Scientist: The target is UDP-glucose 4-epimerase from Burkholderiaceae: MTLSGTVVERHWTVSADTSPVPGGFACTIRVSHDGAGGSFAHEFKHFKTFCSEREAVLDGLREGMLWIEQKLSKTFSM

The starting antibody Fv, numbered sequentially along each chain, is: VH: QVQLQESGPGLVKPSQTLSLTCSFSGFPQPVAAMTVGWIRQPSGKGLEWLAYIDYDNREYYNPSLKSRLTISKDTSKNQVSLKITSVTAADTAVYFCARLFELTFDYWGQGTLVTVSS VL: DIQMTQSTSSLSASVGDRVTITCRASQRIFIFFAWYQQKPGKAVKLLIYYATNLQSGVPSRFSGSGSGTDYTLTISSLQQEDFATYFCQQWLLFPFTFGQGTKLEIK

Predicted complex (target, then binder):
């Protein structure tokens, strides 16, 4: 059984989905943006293995939001 | 009944290092399996998050204070510690430790007052 | 940094009153929001997590609402033990930040 969560902000969506792995739960994060210039999608795994599926979804959503902010701010790239 | 308890020096002179310890009782998990953070409150002021250390021993710090903070676990004593170097009067506050569970601070200690004074 | 603003620092009310405490974030923080209760000399108590979820052991007269930037804690029928200071918190971005607090006093 898996757990998932989603946050929608204007033209982009962040989702987090769990999967069981040895030692706990892994989290896959998906970020998508659908705007006038076309669509964008990116998927990555959270760096942690979690003891709680709820924590995995919440931290996954937060990490996806941080990824978007860092890309928009260009601070991470610079 | 679960409890966190802060222990600190009470009084520290400017420029010295402030060391704080958090002890745990009644929790089913050892500190090695917990995420624990520190928050402070200057007299009559709001709360300021300082740091937390998670169950993977990853350390997270408030960026404005990061150069002066060190958080650590001592699993043999079942304790978490915070050090703040080069203290000034601005570091006078009540210091709380708290457990972070599913990204919220669900259990807090009662706090310990630290005064920085000559 | 995300600033959390509780525009009311102090509020007077009587037992049985419906009380509303507000908190505004300087940017959208969605569900990454919590409410806490603080009494002098006591450990701080988590009331509401994920903006709307009631923590175990917290009376059902407490409720949280809001999304985006505006959040509200409601106490439907104030009890004697509810006189305390209430803090909001965001945990979307580091540093985690808190509101200044709203002190709820007996009228």

Colleague: All the structures and binding outcomes here are computed, and none is measured.

Scientist: What does light-chain Phe32Glu do?

Colleague: It is expected to reduce affinity sharply. In CDR-L1, phenylalanine rests against the target's helical Leu61 and Arg62. The mutant cannot be placed reliably, perhaps because a carboxylate is costly to bury beside leucine.

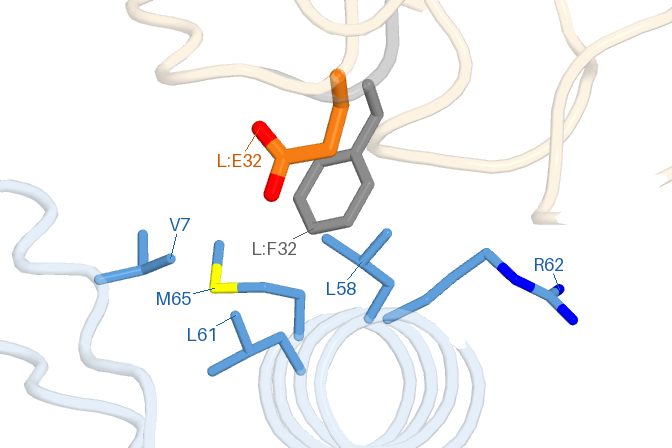
Light-chain Phe32Glu, with the old side chain gray, the new one orange and target residues, including Leu61 and Arg62, blue. Here and below, any dashes link polar atoms that lie close in one sampled model; only those that persist from model to model count as bonds in the text.

Scientist: And heavy-chain Tyr55Asn, in CDR-H2?

Colleague: That is a predicted loss. Tyrosine lies against target Cys51 and Glu55 and hydrogen-bonds to the latter. The mutant's binding mode is uncertain, but asparagine is probably too short to do both jobs.

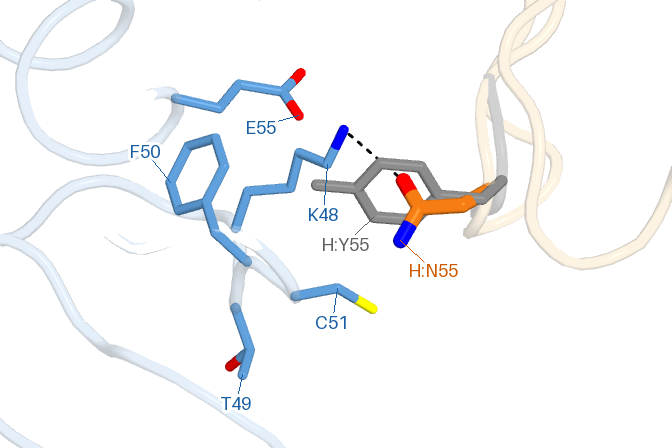
Heavy-chain Tyr55Asn near target Cys51 and Glu55.

Scientist: What about light-chain Phe30Ser?

Colleague: It is expected to enhance affinity, and this mutant becomes the parent sequence. The CDR-L1 phenylalanine contacts target Glu9 and Met65, whereas serine only grazes Val7 and Glu9 on the target's strand. Reduced contact doesn't explain a gain, though a small polar residue may sit more comfortably beside the glutamate.

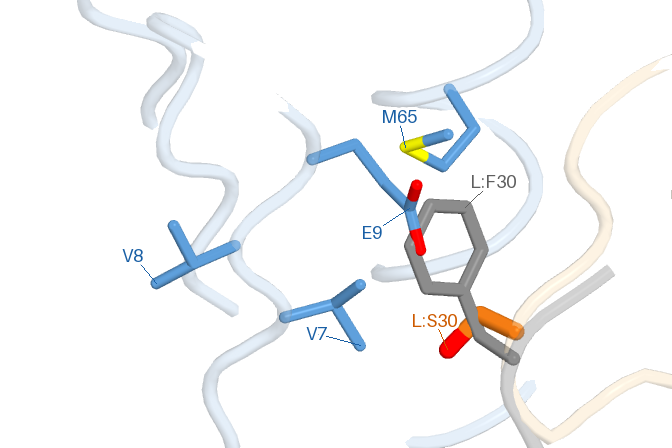
Light-chain Phe30Ser with target Val7, Glu9 and Met65.

Scientist: How does heavy-chain Leu103Ser fare?

Colleague: It underperforms badly in silico, with no dependable pose. This CDR-H3 leucine nestles against target Leu58 and Asp59, and serine presumably leaves that stretch of helix uncovered.

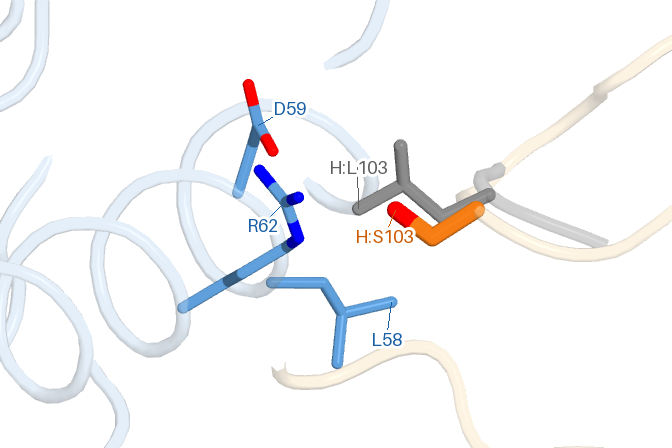
Heavy-chain Leu103Ser beside target Leu58 and Asp59.

Scientist: And light-chain Leu92Trp, in CDR-L3?

Colleague: A large predicted loss. Leucine fits against target Arg62 and Met65. The mutant has no trustworthy pose, and the bulky indole may simply not fit there.

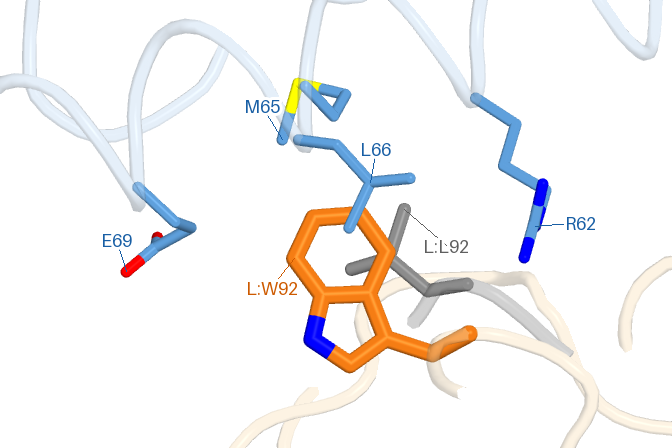
Light-chain Leu92Trp near target Arg62 and Met65.

Scientist: What happens with light-chain Phe32Tyr?

Colleague: It is expected to hurt greatly, and the binding mode becomes unclear. The replacement only adds a hydroxyl to the ring that meets target Leu61 and Arg62. Together with the glutamate result, this suggests the site tolerates polar groups poorly.

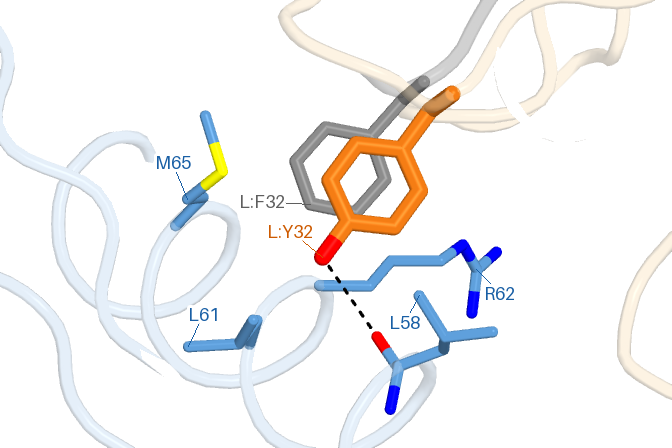
Light-chain Phe32Tyr with target Leu61, Arg62 and Met65.

Scientist: And heavy-chain Tyr55Arg?

Colleague: The predicted loss is large, with no reliable placement. Arginine could in principle pair with target Glu55, but like asparagine it gives up the ring lying against that residue and target Cys51. Aromatic shape seems to matter more here than complementary charge.

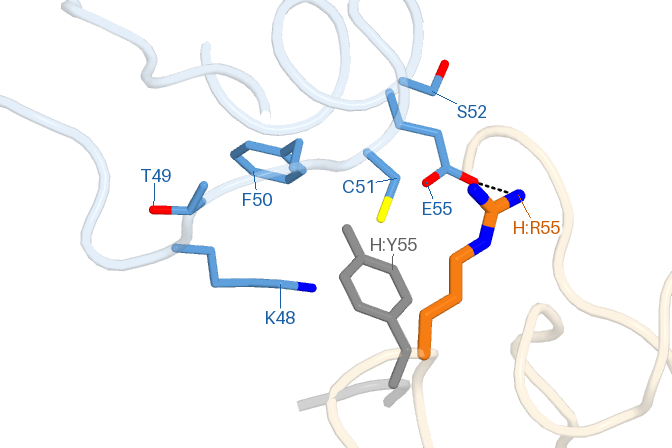
Heavy-chain Tyr55Arg near target Lys48, Cys51 and Glu55.

Scientist: What does light-chain Arg28Lys do in CDR-L1?

Colleague: It is expected to reduce affinity. Arginine forms a salt bridge with target Glu9 and leans on target Arg10. Lysine keeps the bridge, but its charge sits close to that arginine, which may repel it. Light-chain Trp91 also loses contact with target Arg62.

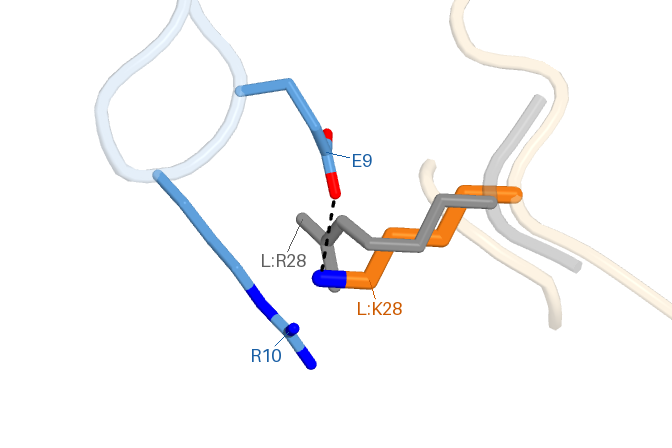
Light-chain Arg28Lys beside target Glu9 and Arg10.

Scientist: How about light-chain Leu92Tyr?

Colleague: It underperforms the parent sequence in silico. Tyrosine keeps leucine's contacts with target Arg62 and Met65, reaches target Leu66 and Glu69, and adds a hydrogen bond to that glutamate and a backbone one to the arginine. However, light-chain Trp91 parts from target Arg62, so the larger ring may unsettle its neighbours.

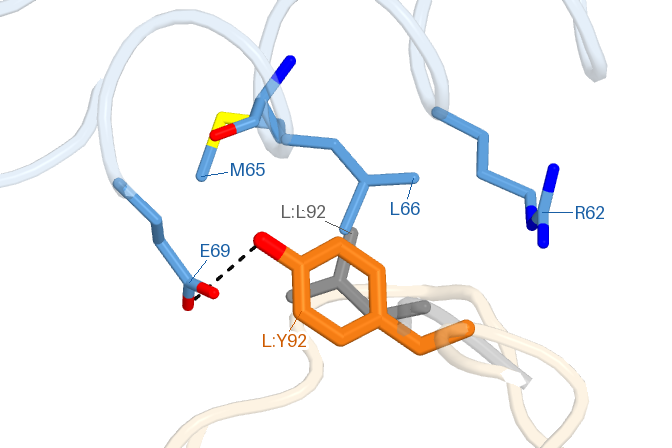
Light-chain Leu92Tyr with target Arg62, Met65, Leu66 and Glu69.

Scientist: And next door, light-chain Leu93Arg?

Colleague: A predicted gain, so it joins Phe30Ser in the parent sequence. Arginine preserves leucine's contact with target Leu66 and adds a salt bridge to target Glu69, which also gains a hydrogen bond from light-chain Gln27. A hydrocarbon stem with a charged tip seems to suit this mixed surface. Meanwhile, light-chain Leu92 trades target Met65 for Leu66, and light-chain Trp91 loses target Arg62.

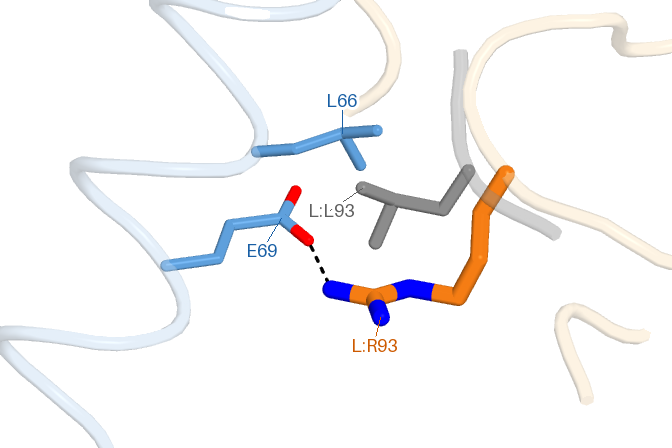
Light-chain Leu93Arg beside target Leu66 and Glu69.

Scientist: What comes of heavy-chain Asp54Glu?

Colleague: It is expected to hurt. Either acid in this CDR-H2 position pairs with target Lys48, but the longer glutamate brings its charge near target Glu55. Heavy-chain Tyr55 also loses its hydrogen bond to that residue and its contact with target Phe50, suggesting the extra length disturbs the loop's fit.

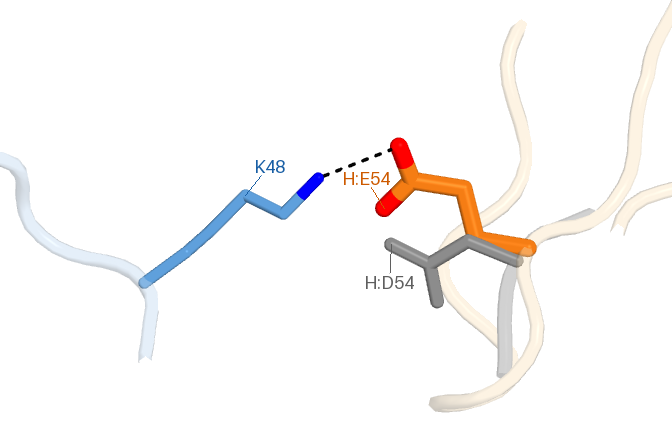
Heavy-chain Asp54Glu with target Lys48.

Scientist: And light-chain Tyr50Asp, in CDR-L2?

Colleague: It outperforms the parent sequence in silico and is carried forward. Tyrosine contacts target Leu58. Aspartate does too, while adding a salt bridge to target Arg54, the likely source of the gain. Light-chain Trp91 regains target Arg62, and light-chain Ser30 takes over from light-chain Arg28 in packing against target Glu9.

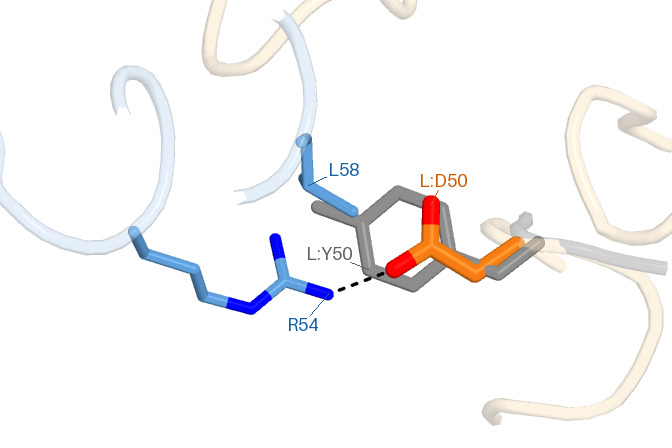
Light-chain Tyr50Asp near target Arg54 and Leu58.

Scientist: How does light-chain Leu92Phe compare?

Colleague: It gives a predicted loss. Like leucine, phenylalanine makes a backbone hydrogen bond with target Arg62 and touches target Leu66, and it also spreads over target Arg62, Met65 and Glu69. But light-chain Ser30, Ile31 and Phe32 lose their respective contacts with target Glu9, Val7 and Met65. Bulk here apparently comes at CDR-L1's expense.

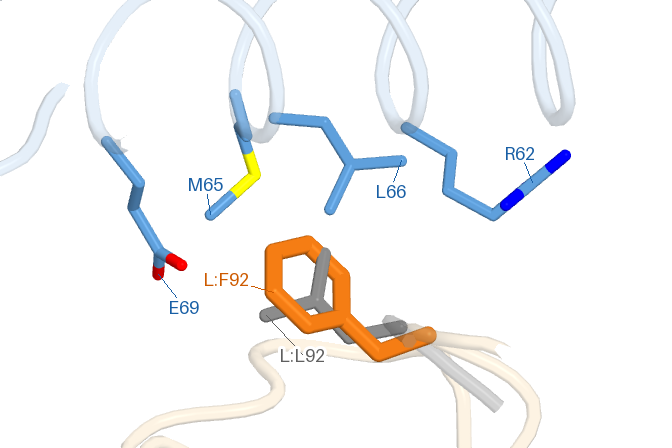
Light-chain Leu92Phe with target Arg62, Met65, Leu66 and Glu69.

Scientist: What about heavy-chain Thr104Asn?

Colleague: Predicted affinity is essentially unchanged, so the parent sequence keeps threonine. Neither residue at this CDR-H3 position makes persistent contact with the target.

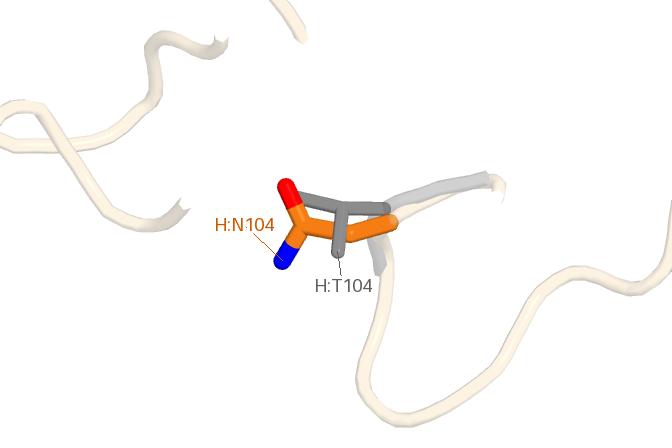
Heavy-chain Thr104Asn, with no target residue near enough to draw.

Scientist: And light-chain Leu92Ser?

Colleague: It is expected to reduce affinity severely, and its pose is doubtful. Serine could still offer the backbone hydrogen bond with target Arg62, but probably cannot replace leucine's hydrophobic contact with target Leu66. Given the aromatic mutants, the position seems to need a medium-sized nonpolar side chain.

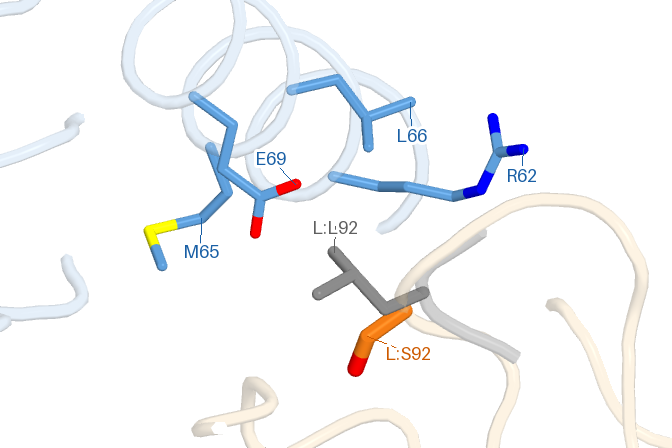
Light-chain Leu92Ser laid onto the parent sequence's pose, near target Arg62 and Leu66.

Scientist: What does heavy-chain Leu103Asn do?

Colleague: It underperforms in silico. Asparagine hydrogen-bonds to target Asp59 but gives up leucine's packing against that residue and target Leu58. Elsewhere, heavy-chain Tyr55 gains a hydrogen bond to the backbone of target Cys51, and light-chain Arg28 replaces Ser30 against target Glu9. As with serine, polarity seems a poor substitute for hydrophobic cover.

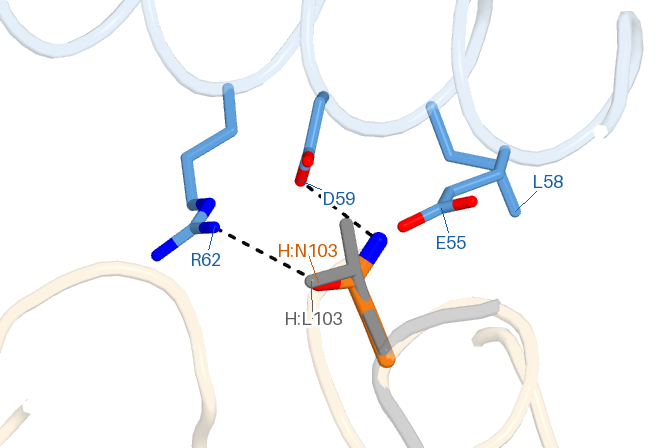
Heavy-chain Leu103Asn beside target Leu58 and Asp59.

Scientist: Which design comes out best overall?

Colleague: The one carrying light-chain Phe30Ser, Tyr50Asp and Leu93Arg. It far outperforms the start in silico, with a confidently modelled interface: VH: QVQLQESGPGLVKPSQTLSLTCSFSGFPQPVAAMTVGWIRQPSGKGLEWLAYIDYDNREYYNPSLKSRLTISKDTSKNQVSLKITSVTAADTAVYFCARLFELTFDYWGQGTLVTVSS VL: DIQMTQSTSSLSASVGDRVTITCRASQRISIFFAWYQQKPGKAVKLLIYDATNLQSGVPSRFSGSGSGTDYTLTISSLQQEDFATYFCQQWLRFPFTFGQGTKLEIK

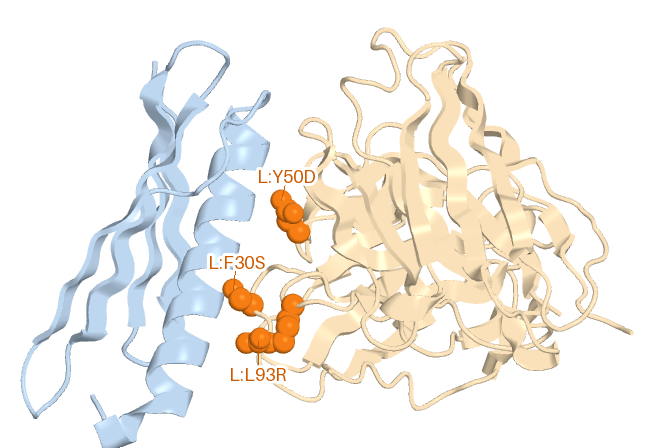
The final complex, with the target pale blue, the binder pale orange and side chains that differ from the start as orange spheres.

Scientist: So what does this target want from a binder?

Colleague: The predictions favor nonpolar cover along the target helix from Leu58 to Leu66, supplied by heavy-chain Leu103 and light-chain Phe32, Trp91 and Leu92. They also favor the hydrogen-bonding aromatic side chain of heavy-chain Tyr55 at target Cys51 and Glu55.

Around that core, they favor matched charges: light-chain Asp50 and heavy-chain Glu102 for target Arg54, heavy-chain Asp54 for target Lys48, and light-chain Arg28 and Arg93 for target Glu9 and Glu69, respectively. Both favorable charged replacements add a salt bridge while keeping their position's hydrophobic contact. At light-chain position 30, small serine is preferred to phenylalanine.

The predictions argue against polar replacements in the core, aromatic bulk at light-chain position 92 and removing the ring at heavy-chain position 55. Even charge-preserving replacements are disfavored where they bring like charges together, and extra contacts at one residue are a poor guide when its neighbours lose theirs.